Sequence variants of a minibinder against RsfS

The target is the bacterial ribosomal silencing factor RsfS.

Target sequence: MREQAIDTQEQARLAFEACIDKKGQDIRLLGVGDLTIVAEYFVICTALSPQQARGIAEAVRHTLKEKCGRLPLAIEGGDSGWWVLVDYGDFICHIFLEEARQYYAIEQTWADARELAKFDARLLRKAE

Starting minibinder: MKRMIFRGKTAYVRSENPDREDILRNGPIGFLAYLLLEPGRDEMTFRDKDGDEWLMRVEPDDDPDILHVTLRLLERN

Predicted starting complex, target first:
């Protein structure tokens, strides 16, 4: 039996890192497989503009193609840039404008999710 | 009415507001409809990019791979 060279959690982590590389805000990697049939992991990221949201989504797509040979099953919301969703099946990357992130409250729906990683550049600016 | 496929499910999606069929092309409708497959959920509200509030309702079909989705405008921003 052959298995993937890079497992799903690692693939989701690469997507998480692509969000960091493109200056995404308040980035989280959540394990949601115990809570929903939708996916095993969510990557959640805030973008400051529709243009940045599309740029982050493209960076995720590029990274997963280059490092894992994977293409998304679907990309939704790219035209508006308000909520861009990149669906890989096993994990989903959500890129929101701040207002959309607050309206959908997706993290409250899965508040019991295991947080596997978090990055917030604003916390880095708290150094003396 | 829009027929769309998301993760092997066929969703028949319609707007109950005939002057607002634009909602069928905006946002991640496939994901939202798929989310409502979880037990205990068959409707949710969401806001579109203009701040308008919508009700999404999903009804199952006898075929487990088919979904019936309706969108109703609740409030304009």

Every structure and outcome here is a computed prediction, and binding was never measured.

(1) The binder variant A11→L, G27→M is annotated as affinity-enhancing in the prediction. Loop residue G27 only grazes target G77, whereas methionine lies against target W83 and Y104. Binder N26 gains a backbone hydrogen bond to target S80, while binder L35 leaves target W110. Strand position 11 has no persistent target contact with either residue. A flexible nonpolar chain settling between aromatic rings is the likelier source of the gain, although neither swap is tested alone. Both enter the running best.

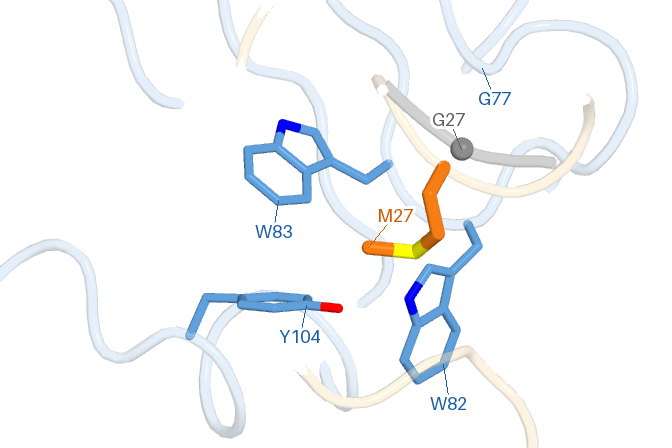
G27→M near target G77, W82, W83 and Y104, with the old side chain in gray, the new one in orange and target residues in blue. Throughout, dashed lines are the polar contacts of just the one model drawn; some don't hold up in repeat predictions, and the text doesn't count them.

(2) Two changes are made to the binder: P28→Y and R47→F. The predicted outcome for binding is a steep decline. In the running best, loop residue P28 rests on target E76, W83 and L85, and strand residue R47 hydrogen-bonds to target Y103 and, through its backbone, to Y104. The variant cannot be placed reliably, so its contacts are unknown. Tyrosine may crowd a site suited to proline's compact ring, but phenylalanine could also be responsible. Neither is kept.

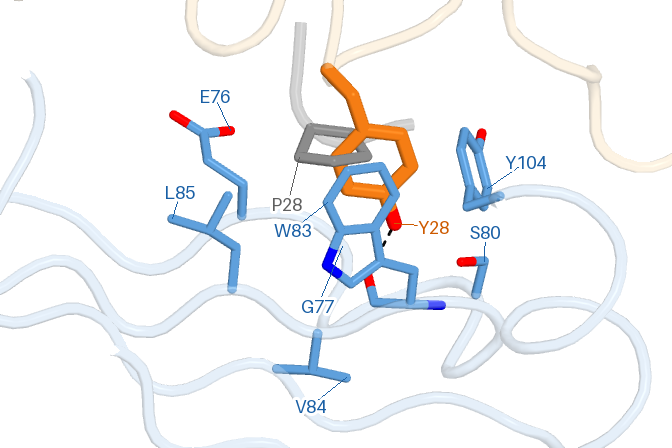
P28→Y beside target E76, W83 and L85.

(3) The modelled interaction made by the K49→P variant gains strength over the running best. Both lysine and proline at this binder loop position lean on target W82, so the contacts do not explain the gain. A short, uncharged residue may sit more comfortably by the indole ring than a long, charged one. P49 is carried forward.

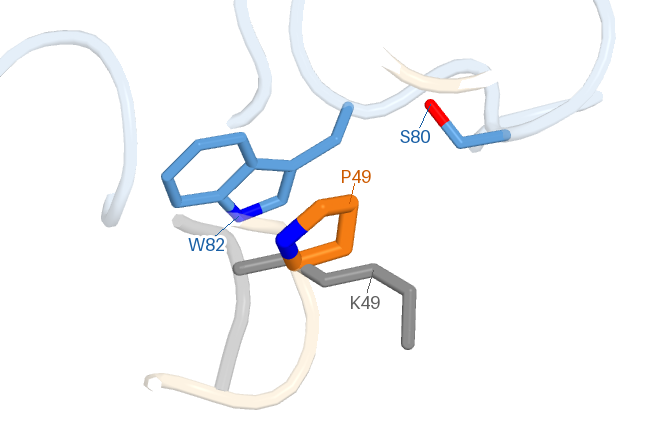
K49→P next to target S80 and W82.

(4) For L35→E, R47→M and D48→H together, the computed binding call is greatly weakened relative to the running best. On the binder's second helix, glutamate presses against target V38, which L35 only brushes, and binder F31 loses its contact with that valine. M47 keeps the contact with target Y103 and the backbone bond to Y104, and adds target W82. Strand position 48 skims W82 before and after. A carboxylate against a nonpolar side chain is a plausible cost, but the swaps cannot be separated. All are dropped.

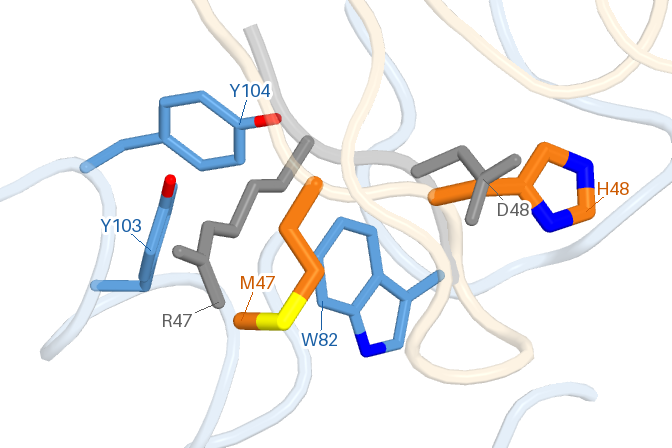
R47→M and D48→H with target W82, Y103 and Y104.

(5) Variant R7→Q, R57→T, E75→R is annotated as likely to enhance affinity. Loop residue R7 forms a salt bridge with target D87 and hydrogen-bonds to the backbone of target V38 and G89. Glutamine keeps the G89 bond and hydrogen-bonds to D87 through both side chain and backbone, while binder F6 gains contact with target L85. Strand positions 57 and 75 make no lasting target contact in either form. A neutral amide thus appears sufficient at position 7, though the gain belongs to the set. All three are retained.

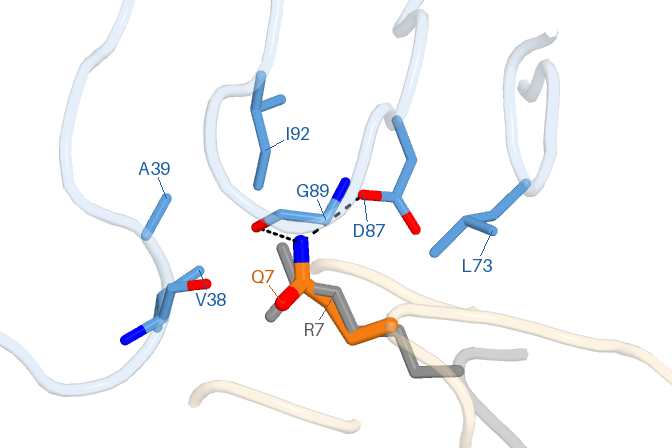
R7→Q among target V38, D87 and G89.

(6) The binder next receives D22→E and L37→I, and the predicted outcome for binding is an improvement. Neither helical position holds a steady contact with the target, before or after. Binder E38 gains contact with target T36 and a hydrogen bond to the backbone of target I37, while binder F6 and Q7 lose their packing against target L85 and G89, respectively. Any benefit is probably indirect, perhaps a small adjustment of the helices. Both swaps join the running best.

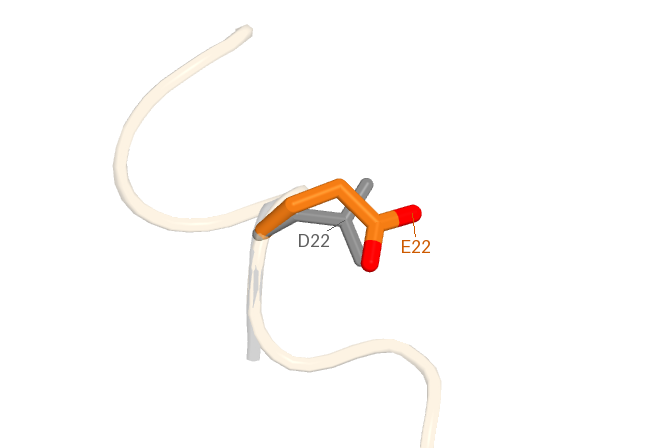
D22→E, with no target residue near enough to be drawn.

(7) The interaction made by the R25→D, P39→Q variant is predicted to keep roughly the strength of the running best. R25, in the binder's first helix, forms a salt bridge with target D79. Aspartate instead sets like charges close together, but a hydrogen bond forms between the two backbones and may offset the cost. Loop position 39 stays uninvolved with the target. The running best is unchanged.

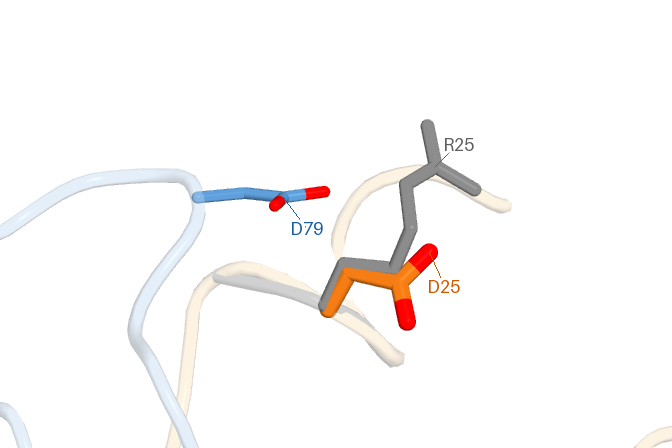
R25→D opposite target D79.

(8) With F31→Y and L35→Y, the computed binding call is essentially unchanged relative to the running best. In the binder's second helix, F31 nestles among target F42, W83, L85, I92, H94 and W110. Tyrosine keeps W83, L85, H94 and the backbone bond to target E76, but loses the rest. Position 35 trades target W110 for V38. Binder Y34 loses target V38 and binder E38 loses target T36, while binder Q7 engages target D87 and G89 more closely. The gains may balance the losses, and neither tyrosine is adopted.

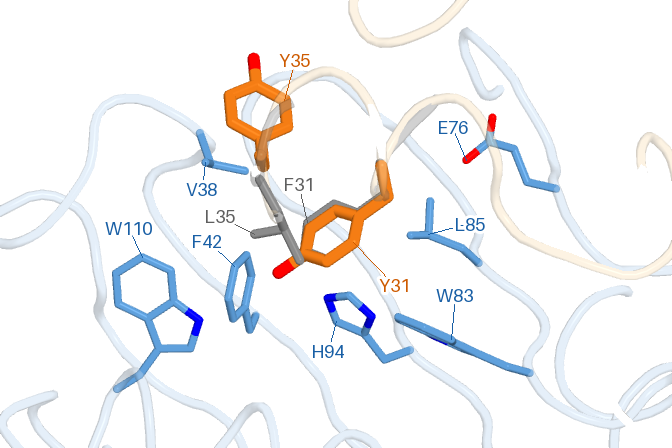
F31→Y and L35→Y against target V38, W83, L85, H94 and W110.

(9) Variant F6→H, M27→K, L35→V is annotated as sharply affinity-lowering in the prediction. In the running best, binder strand residue F6 covers target V38, E76 and D87, M27 lies against target W82 and Y104, and L35 meets target W110. No dependable arrangement emerges for the variant. Its swaps make these nonpolar side chains more polar, charged or shorter, and any of them could undermine the packing. None is kept.

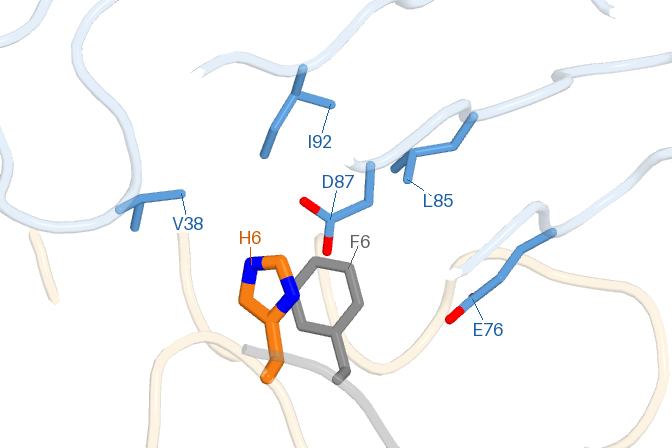
F6→H near target V38, E76 and D87.

(10) A single change is made to the binder: M27→Y. The predicted outcome for binding is a severe decline. Methionine fits against target W82 and Y104, whereas the tyrosine variant has no trustworthy placement on the target. Since glycine allows a complex and methionine accompanies an improvement, the space probably accepts a slender, flexible chain but not a broad, rigid ring. M27 stays.

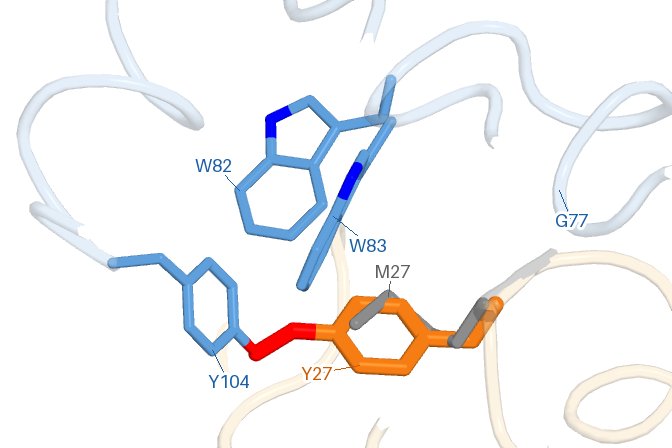
M27→Y beside target W82, W83 and Y104.

(11) The modelled interaction made by the T45→V variant keeps about the strength of the running best. Neither residue at this binder strand position maintains contact with the target. The two are similar in shape and both suit strands, which may be why losing the hydroxyl matters little. T45 is retained.

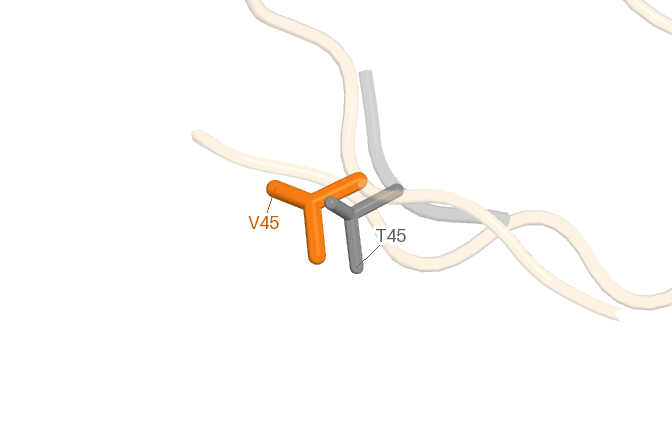
T45→V, with no target residue within drawing range.

(12) For L35→Q, E38→Y and R47→S, the computed binding call is weakened relative to the running best. Q35 gives up target W110 to touch target V38 and hydrogen-bond to target T36. At the helical position 38, tyrosine loses glutamate's hydrogen bonds to target T36 and the I37 backbone and makes no stable contact of its own. Binder Y34 also leaves target V38, although binder Q7 gains contact with target D87 and G89. S47 preserves arginine's contact with target Y103 and backbone bond to Y104, so the helix swaps are the likelier cause. The variant is set aside.

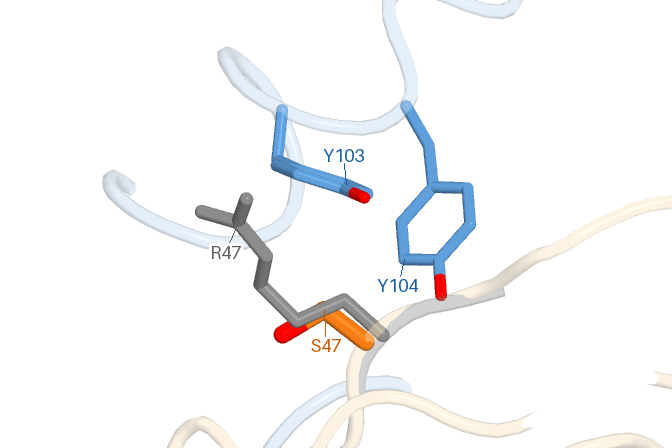
R47→S alongside target Y103 and Y104.

(13) Variant F31→L, F46→W, P49→A is annotated as strongly reducing predicted affinity. In the running best, F31 fills the largely nonpolar site around target W83 and L85, strand residue F46 rests on target Y104, and P49 rests on target W82. The variant's position on the target is too uncertain to read contacts from. Leucine may underfill the site or tryptophan may crowd Y104, but no swap is isolated. All are discarded.

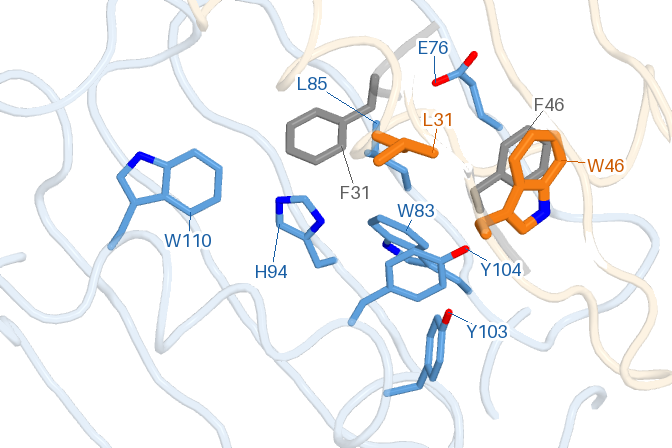
F31→L and F46→W near target W83, L85, Y104 and W110, with the variant superimposed on the earlier design's pose.

(14) The swap P49→S is made in the binder, and the predicted outcome for binding is little or no change. Serine touches target W82 as proline does. Elsewhere, binder K2 gains a salt bridge with target E76, binder F31 reaches target V38, and binder Q7 shifts from target V38 to I37. Because serine matches proline, the earlier gain over lysine probably reflects smaller size or loss of charge more than rigidity. P49 remains.

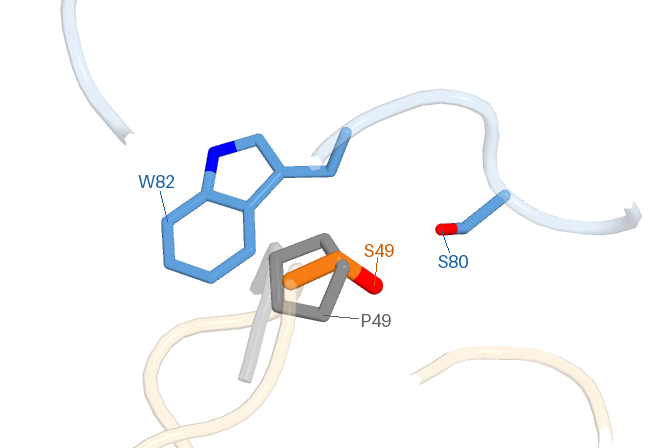
P49→S next to target S80 and W82.

(15) The interaction made by the R25→D, W54→F variant is predicted to lose strength against the running best. Aspartate again replaces the salt bridge to target D79 with neighbouring like charges, this time without the backbone hydrogen bond seen in variant 7. Strand position 54 has no sustained target contact with either ring. The decline could reflect uncompensated repulsion, poorer packing within the binder, or both. Neither swap is taken up.

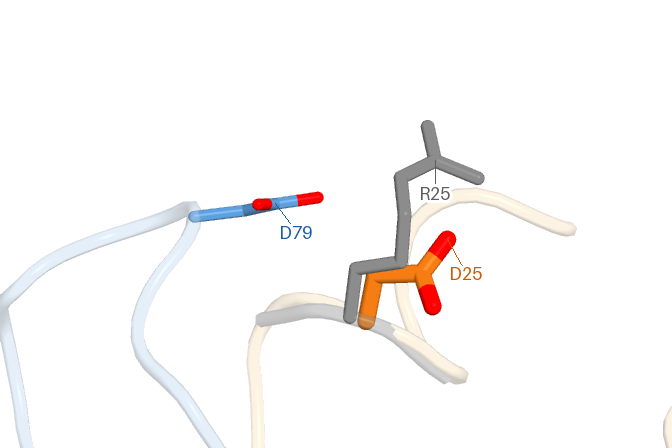
R25→D facing target D79.

(16) With D48→S, the computed binding call is weakened relative to the running best. Both residues only skim target W82, so the contacts offer no explanation. Aspartate may support the binder's local structure where the strand turns into a loop, which would also fit the decline of the histidine-containing variant 4. D48 is kept.

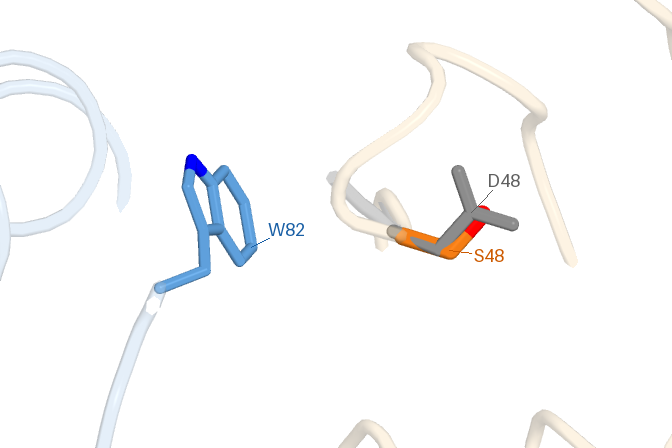
D48→S near target W82.

The best design overall is variant 6, which carries R7→Q, A11→L, D22→E, G27→M, L37→I, K49→P, R57→T and E75→R. Its interface is modelled with confidence, and it is predicted to bind far better than the starting design.

Final minibinder: MKRMIFQGKTLYVRSENPDREEILRNMPIGFLAYLLIEPGRDEMTFRDPDGDEWLMTVEPDDDPDILHVTLRLLRRN

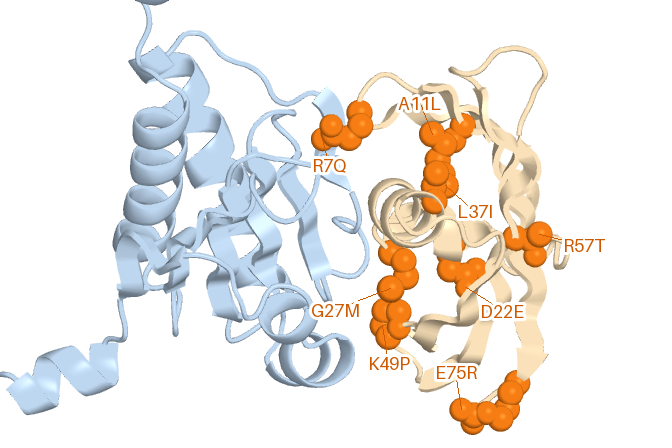
The final complex, with the target in pale blue, the binder in pale orange and side chains that differ from the start as orange spheres.

The predictions favor a binder that covers the target's aromatic and aliphatic surface with closely fitted nonpolar side chains. Binder position 31 is central and suits an aromatic ring against target W83, L85 and H94. Around it, the favored design places compact P28 against target W83 and L85, flexible M27 and aromatic F46 against target Y104, F6 and Y34 against target V38, and L35 against target W110. Binder position 49, beside target W82, does best with a small, uncharged residue.

At the edges, the predictions favor hydrogen-bonding side chains: binder Q7 at target D87 and G89, and binder E38 at target T36 and I37. Binder R25 pairs with target D79, although that salt bridge appears dispensable in one variant. The binder's backbone also bonds to target S80 from position 26, to E76 from positions 30 and 31, and to Y104 from position 47.

The clearest swaps to avoid are tyrosine at binder position 27 and serine in place of D48, each of which lowers predicted binding on its own. Extra bulk at 28 or 46, polar residues at 6 or 35, lysine at 27, leucine at 31 and tyrosine at 38 also appear unfavorable, but only on the evidence of combined swaps.